Q: The target is a dinitrogenase iron-molybdenum cofactor biosynthesis protein from Vibrio: MIIAFTTASSTLNGELDPKFGRAPGFLIYDTDQQSIQYLNNDLNSASAQGAGIQAAQDVIAAGVQYLVTGSCGPKATLVLKSAGVKIFNSDSVTLKACLELLNSGKLIEA

The starting design is an 82-residue minibinder: SLAHQQAKTLNLIRALKNGGHSKETIADLLLDMIDSLKMRYRDAQEDYASGKISEEEAKRKLSSLAKLIDSIKENRAKVLAE

Folding the sequences together gives this model.
């Protein structure tokens, strides 16, 4: 399965970033290959809904099936769900902890 | 690439239509994308003025952003005309 986490970290030992559209980037974890890919999220001076929509498109283009983040704005949520991406909210501190909670069905789907 | 970005936009529009969203909702999302790209355009201009990027890099970024903005505007007009 292909899982994206909002984070500044390129390893599973890093912390989850709480906000989808303005996160520094995404750790893309392939559970089948146990491989990690990091996507930088270009946060420009335009704050707004457009940055979250662009981030959602980048996540979709990476083949992500599951997104784990603290929160996701309504327009980004709409875009992600329209592409079949499942969104899970987490307040866990590490990506490894988030992954364990996701695998055990303990995260709340948004 | 421009072609890759255009394909992403068309896939987004198709997914939103398949999800039952109105043309007004889709056009509003496309407008938000256009506004974000216009800010990236201004940022590239400032990066050149401050010496962060070369003239050649600035020309490439500005041209690519302008073409992408125009492409999304065209898609938005088509969505609203449906």
């Amino acid at each position: 399965m292909i899982i994206a986490f909002t984070t500044a970290s390129s390893t599973l030992n890093g912390e989850l970033d709480p906000k989808f559209g303005r996160a520094p980037g995404f750790l893309i974890y392939d559970t089948d290959q146990q491989s990690i890919q990091y996507l930088n999220n270009d946060l420009n001076s335009a704050s707004a809904q457009g940055a979250g929509i662009q981030a959602a498109q980048d996540v979709i283009a990476a083949g992500v099936q599951y997104l784990v983040t603290g929160s996701c704005g309504p327009k980004a949520t709409l875009v992600l769900k329209s592409a079949g991406v499942k969104i899970f909210n987490s307040d866990s501190v590490t990506l490894k902890a988030c992954l364990e909670l996701l695998n055990s069905g303990k995260l709340i789907e948004a | 690439s421009l072609a890759h970005q255009q394909a992403k936009t068309l896939n987004l529009i198709r997914a939103l239509k398949n999800g039952g969203h109105s043309k007004e909702t889709i056009a509003d999302l496309l407008l938000d994308m256009i506004d974000s790209l216009k800010m990236r355009y201004r940022d590239a201009q400032e990066d050149y003025a401050s010496g962060k990027i070369s003239e050649e890099e600035a020309k490439r970024k500005l041209s690519s952003l302008a073409k992408l903005i125009d492409s999304i505007k065209e898609n938005r007009a088509k969505v609203l005309a449906e």

Where do they meet?

A: The target offers a loop around Asp42 to Ser47 and helical stretches from Gln49 to Ile60 and Lys75 to Ala83. The binder faces them with its first two helices. Every structure and binding effect here is computed by prediction, with none measured in a laboratory. Each candidate is compared with the template, the best design so far.

Q: Is binding enhanced by Ala15Ile?

A: Yes, greatly enhanced in the prediction. In helix 1, alanine only grazes the target's Ser82, while isoleucine rests against both Ser82 and Ala83. The larger nonpolar side chain probably fills space that alanine leaves empty. This candidate becomes the template.

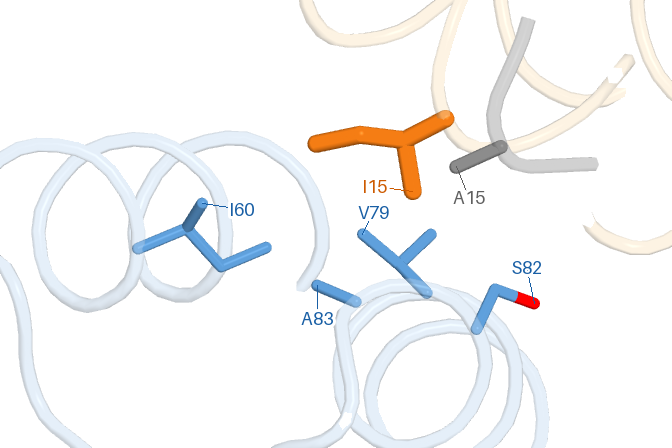
Ala15Ile, with the old side chain gray, the new one orange, and target Ile60, Val79, Ser82 and Ala83 blue. Only one of the repeated predictions is pictured each time, with dashes for its possible hydrogen bonds; a bond that most other predictions lack is treated as absent in the text.

Q: Does Gly19Ala reduce affinity?

A: No, it raises predicted affinity. Glycine has no lasting target contact at this helix 1 position, whereas alanine reaches the target's Ser82. The added methyl group may help through both contact and alanine's preference for helices. The replacement is kept.

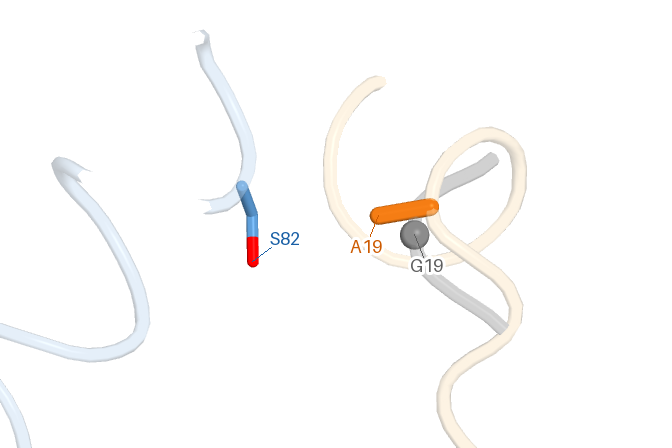
Gly19Ala beside target Ser82.

Q: Classify Ser36Tyr: enhancing, neutral or detrimental?

A: Detrimental, as modelled. This helix 2 serine touches target Gly50 and hydrogen-bonds to target Ser45. Tyrosine covers the target's Gly50, Ala51 and Gln54 but gives up that bond, which the wider contact may not repay here. The template stays.

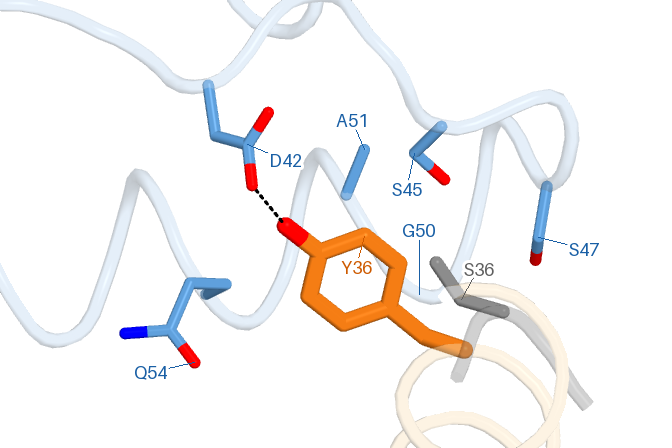
Ser36Tyr among target Ser45, Gly50, Ala51 and Gln54.

Q: Tell me plainly whether Ala19Thr + Thr25Trp + Arg40Tyr helps or harms.

A: It harms predicted binding and is dropped. Thr19 still meets target Ser82, Trp25 newly reaches target Leu78, and position 40 shifts from the target's Asn44 and Ser45 to Leu43. Despite gains elsewhere, binder Leu12 loses target Val79 and binder His21 loses target Leu78. Tryptophan may displace the histidine, but no replacement is isolated.

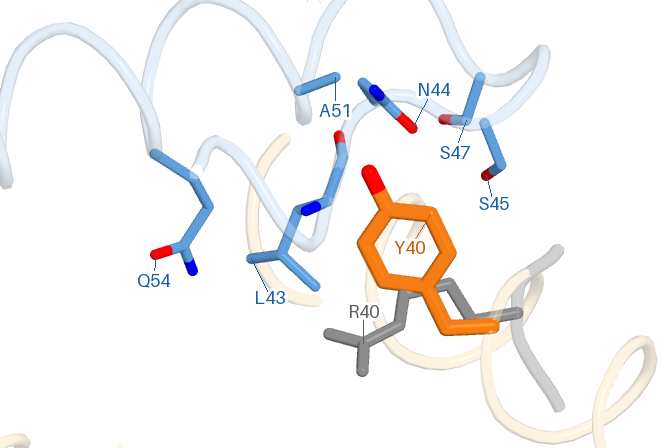
Arg40Tyr near target Leu43, Asn44 and Ser45.

Q: Would Lys8Gly + Ser36Tyr + Leu37His be expected to raise or lower binding?

A: Raise it, most likely, and all three enter the template. Gly8 in helix 1 keeps a backbone hydrogen bond to target Gln57 but loses the salt bridge to target Asp58. Tyr36 trades serine's hydrogen bond for contact across the target's Ser45, Gly50, Ala51 and Gln54. His37, like leucine, only skims target Gln54, while binder Asp32 and Met33 gain contacts. Since tyrosine alone fares worse, its value seems to depend on one or both accompanying replacements.

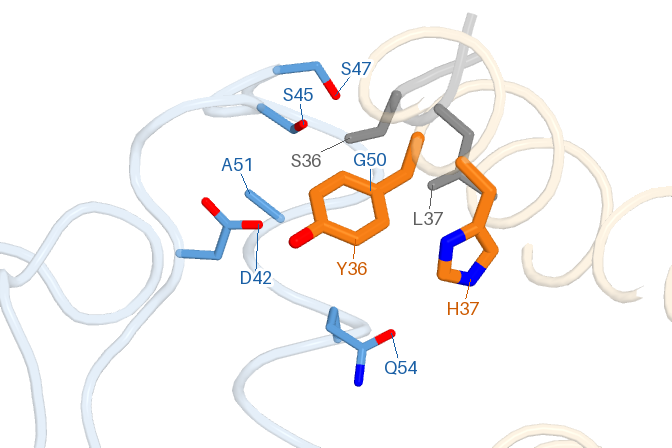
Ser36Tyr + Leu37His with target Ser45, Gly50, Ala51 and Gln54.

Q: Is binding enhanced by Arg40Asn?

A: No, predicted binding is essentially unaltered. In helix 2, arginine forms a salt bridge with target Asp42 and a backbone hydrogen bond to target Ser45. Asparagine bonds to target Asn44 instead, and new loop contacts from binder Tyr36 and Met39 may compensate. Arginine stays.

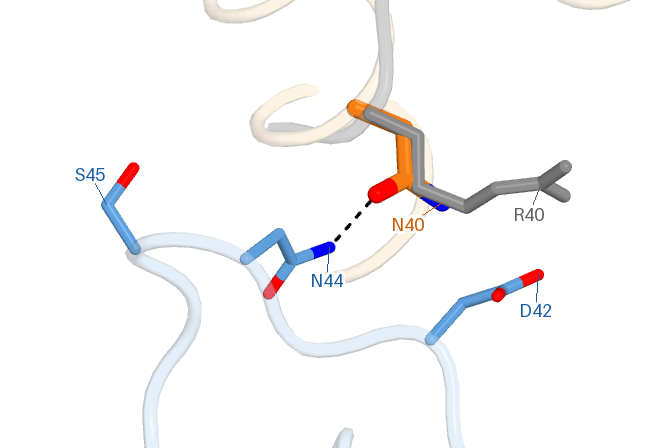
Arg40Asn beside target Asp42, Asn44 and Ser45.

Q: Does Arg40Ala reduce affinity?

A: No, it leaves computed affinity about as it is. Alanine loses arginine's bonds and scarcely reaches target Asn44. The salt bridge may be worth little, as is common when water competes for the charges. The template is unchanged.

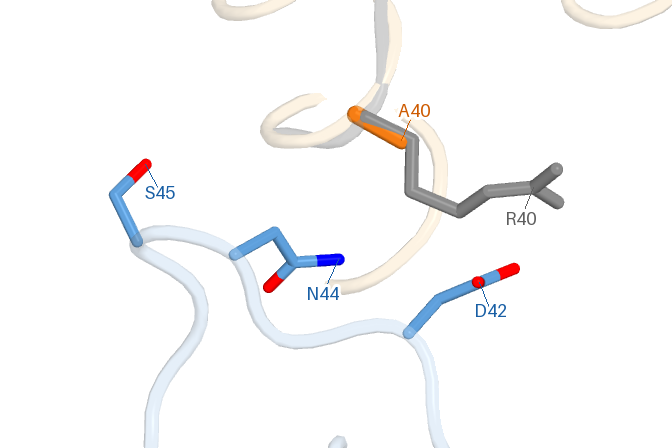
Arg40Ala beside target Asp42, Asn44 and Ser45.

Q: Is Gln5Arg + Met33Ser + Tyr36Phe enhancing, neutral or detrimental?

A: Detrimental in the prediction, so it is set aside. Arg5 gains a hydrogen bond to target Gln54, and Phe36 keeps most of tyrosine's contacts. Ser33 loses methionine's hold on the target's Gly50, Ile53 and Gln54, and binder Asp43 loses a bond to target Ser45. The cost cannot be pinned on one replacement.

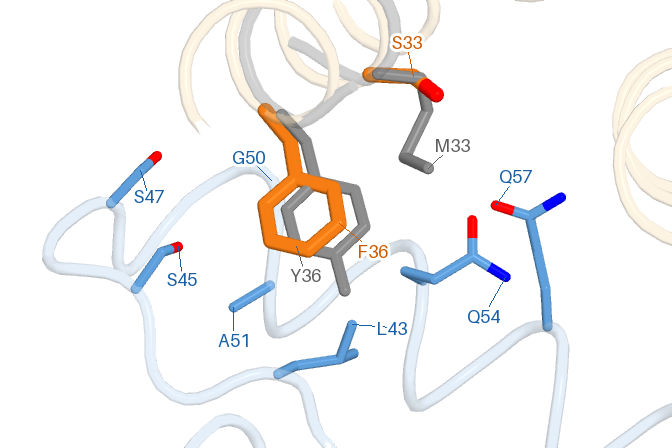
Tyr36Phe + Met33Ser with target Leu43, Gly50, Ala51 and Gln54.

Q: Does His21Gln help or harm?

A: Neither, really, as modelled. From the binder's loop, both residues lie against target Leu78 and hydrogen-bond to target Ser82, so glutamine appears to do the same job. Histidine remains.

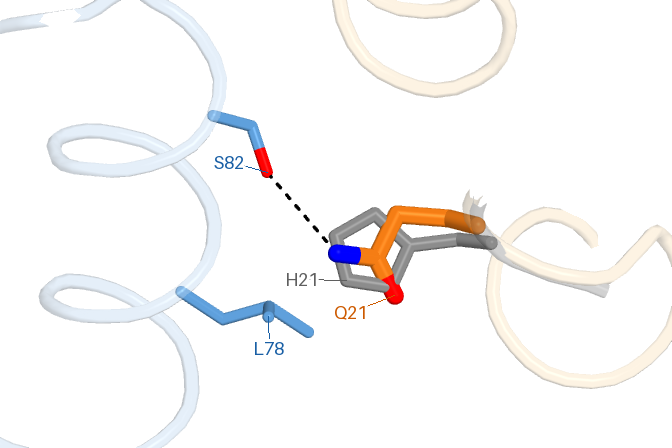
His21Gln next to target Leu78 and Ser82.

Q: Would Asn11Leu + Leu29Asn + Met39Phe be expected to raise or lower binding?

A: Lower it, most likely. Leu11 loses a faint contact with target Ile60, and Phe39 loses methionine's contact with target Ser47. Asn29 keeps target Ile53 but no longer meets target Lys75. A polar amide may suit that partly nonpolar patch poorly, though the effects are not separated. None is kept.

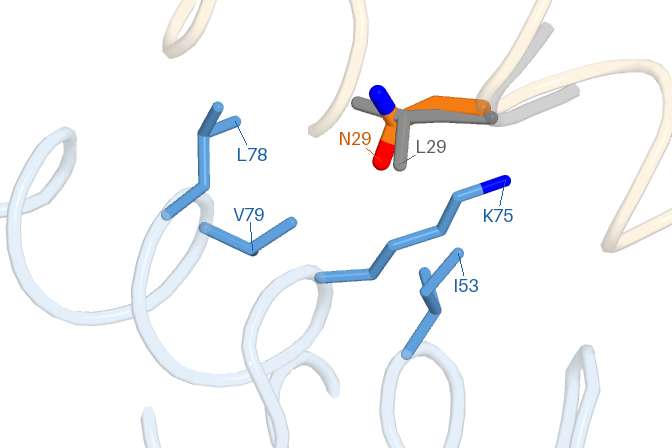
Leu29Asn among target Ile53, Lys75, Leu78 and Val79.

Q: Is binding enhanced by Ala19Phe + Tyr36Thr + Met39His?

A: No, predicted binding is sharply diminished. Phe19 meets only target Ser82, as alanine does, and His39 leaves target Ser47 for a glancing contact with Ala48. Thr36 bonds to the backbone of target Gly50 but lacks the ring's broad coverage, and binder Met33 loses contacts too. Removing the ring plausibly contributes. The template stands.

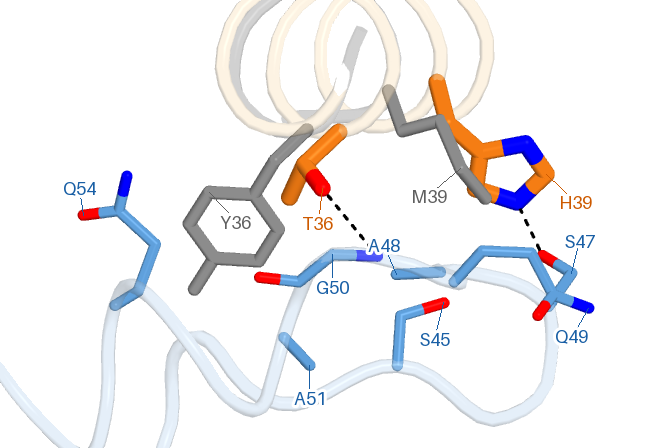
Tyr36Thr + Met39His near target Ser47, Ala48, Gly50 and Gln54.

Q: Does Tyr36Gln reduce affinity?

A: Yes, it greatly reduces predicted affinity. Of tyrosine's target partners, glutamine retains only Gly50, and binder Met33 loses the target's Gly50 and Gln54. This single replacement shows that tyrosine matters in this template, so it stays. The target's small Gly50 and Ala51 probably leave a surface that a flat ring covers better than a flexible amide.

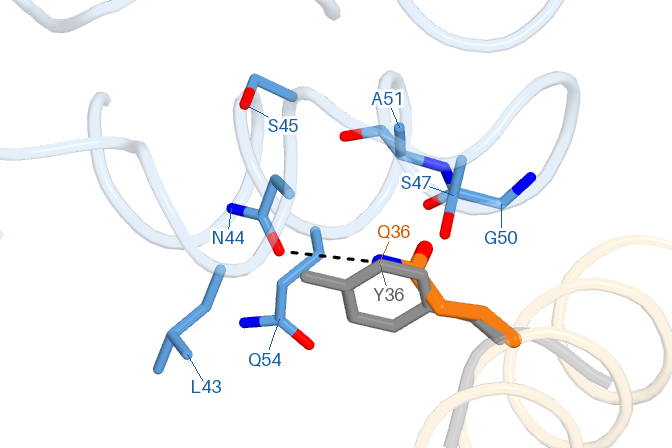
Tyr36Gln with target Ser45, Gly50, Ala51 and Gln54.

Q: How would you classify Arg40Gln?

A: Neutral, by prediction. A hydrogen bond to target Asp42 takes the place of the salt bridge, and the backbone bond to target Ser45 goes. Positive charge again seems dispensable here, but the template keeps arginine.

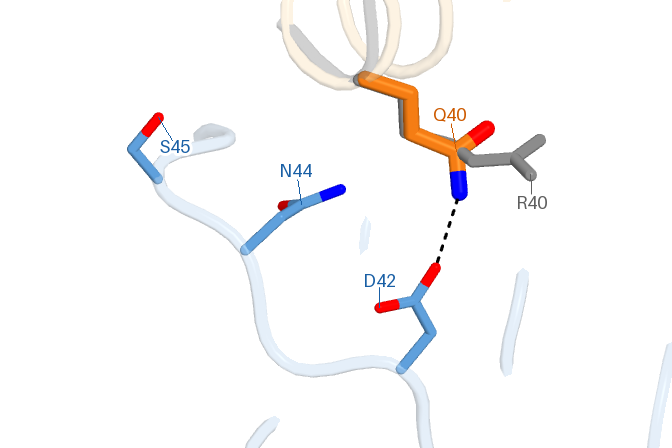
Arg40Gln beside target Asp42, Asn44 and Ser45.

Q: Tell me whether Gly8Leu + Met33Ala + Asp43Gly helps or harms.

A: Neither, in the model. Leu8 keeps the backbone bond to target Gln57 and also leans against that residue, while binder Gln5 gains a bond to target Gln54. Ala33 loses methionine's contacts, and Gly43 loses aspartate's bonds to target Ser45. Gains may offset losses, or those lost contacts may matter little. The candidate is not adopted.

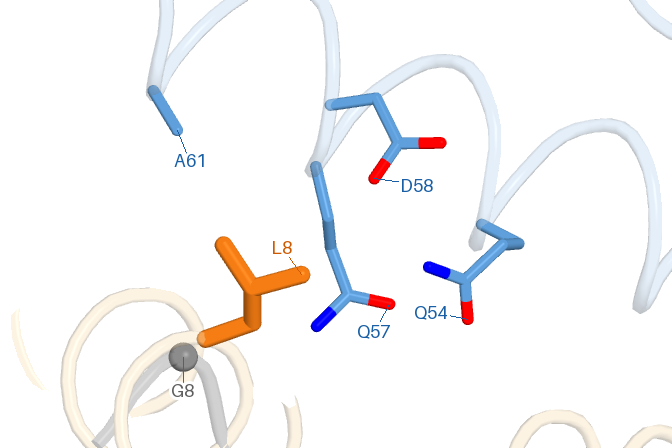
Gly8Leu near target Gln54, Gln57, Asp58 and Ala61.

Q: Would Asp43Tyr be expected to raise or lower binding?

A: Neither; modelled binding is about unchanged. In helix 2, aspartate hydrogen-bonds to target Ser45. Tyrosine bonds to the backbone of target Asn44 and lies along both residues, apparently an even exchange. Aspartate stays.

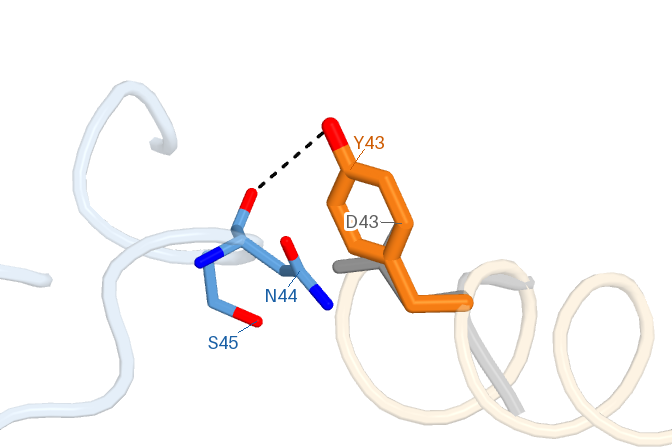
Asp43Tyr beside target Asn44 and Ser45.

Q: Is binding enhanced by Ile15Ser?

A: No, diminished in the prediction. Serine keeps target Ser82 but loses Ala83. Binder Leu16 also loses target Val79, and binder His21 its bond to target Ser82. Like alanine, serine is probably too small here, so isoleucine remains.

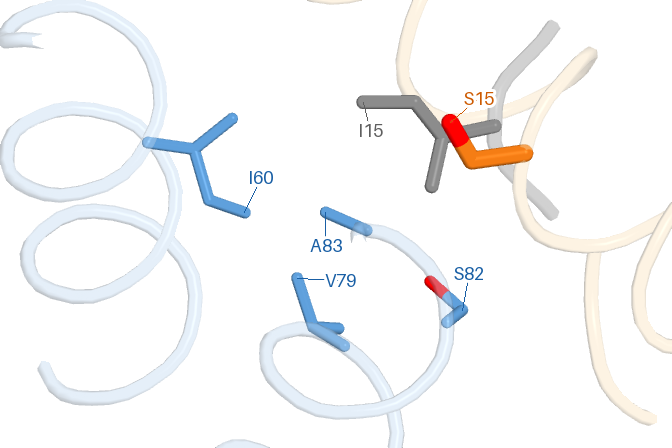
Ile15Ser among target Ile60, Val79, Ser82 and Ala83.

Q: Does Ile15Pro reduce affinity?

A: Yes, computed affinity falls steeply. Proline also keeps target Ser82 and loses Ala83, and contacts shift along both binder helices. Lacking a backbone amide hydrogen, it may distort helix 1 as well as removing bulk. It is not kept.

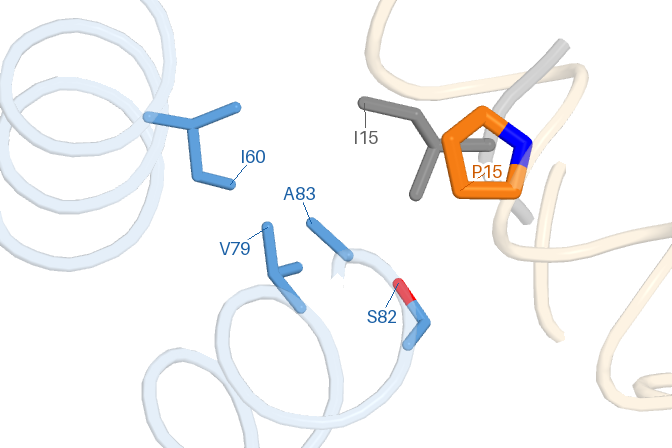
Ile15Pro among target Ile60, Val79, Ser82 and Ala83.

Q: Classify Leu12Met + Leu16Asn + Tyr36Gln: enhancing, neutral or detrimental?

A: Strongly detrimental, as predicted. In helix 1, Met12 keeps target Gln57 and Asn16 bonds to target Ser82, but both lose the leucines' contact with target Val79. Gln36 again reaches only target Gly50. Tyr36Gln is very costly alone, so the share of the other replacements is unclear. The template holds.

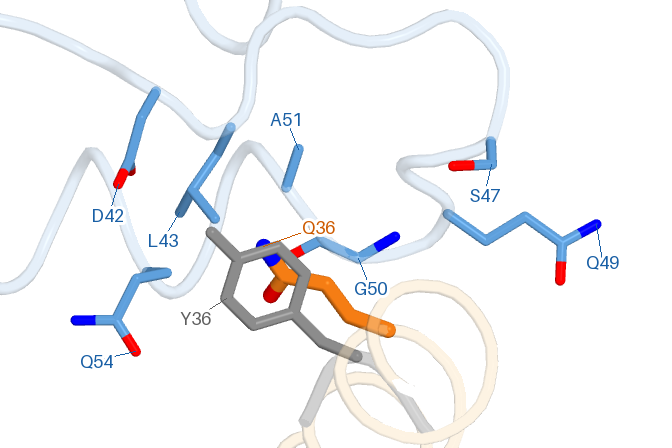
Tyr36Gln near target Gln49, Gly50, Ala51 and Gln54.

Q: Does Met39Gln help or harm?

A: Neither, really, in the prediction. Methionine in helix 2 touches target Ser47, whereas glutamine settles against the target's Ser45 and Ala46 and hydrogen-bonds to Ser45. One loop contact seems about as good as the other, and methionine stays.

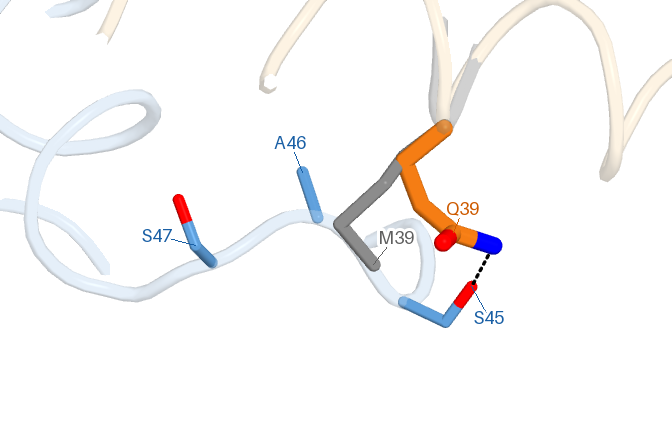
Met39Gln beside target Ser45, Ala46 and Ser47.

Q: Which design comes out best overall?

A: The one carrying Lys8Gly + Ala15Ile + Gly19Ala + Ser36Tyr + Leu37His. It is predicted to bind far better than the start, and its interface is modelled with confidence.

Its sequence is: SLAHQQAGTLNLIRILKNAGHSKETIADLLLDMIDYHKMRYRDAQEDYASGKISEEEAKRKLSSLAKLIDSIKENRAKVLAE

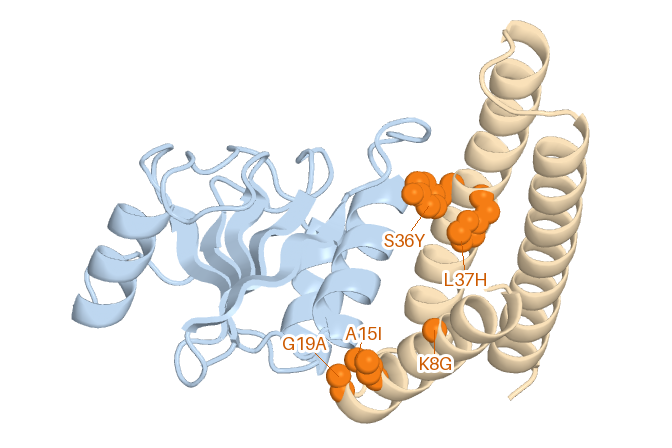
The whole complex, with the target pale blue, the binder pale orange, and side chains that differ from the start as orange spheres.

Q: What does this target want from a binder?

A: The predictions favor a bulky nonpolar side chain at binder position 15, with isoleucine against the target's Ser82 and Ala83, and alanine over glycine at 19. At 36 they favor tyrosine across the target's Gly50, Ala51 and Gln54, though that advantage appears only alongside binder Gly8 and His37.

Around these, the binder's nonpolar Leu12 and Leu16 meet target Val79, its Leu29 and Met33 meet target Ile53, and its Asp32 pairs with target Lys75, although none is varied alone. Binder positions 21, 39, 40 and 43 tolerate the single replacements tried, with no clear gain from exchanging polar contacts.

The predictions argue against small residues and especially proline at 15, and against giving up the ring at 36 in this template. They also suggest caution with combinations that put short polar side chains in place of the interface leucines.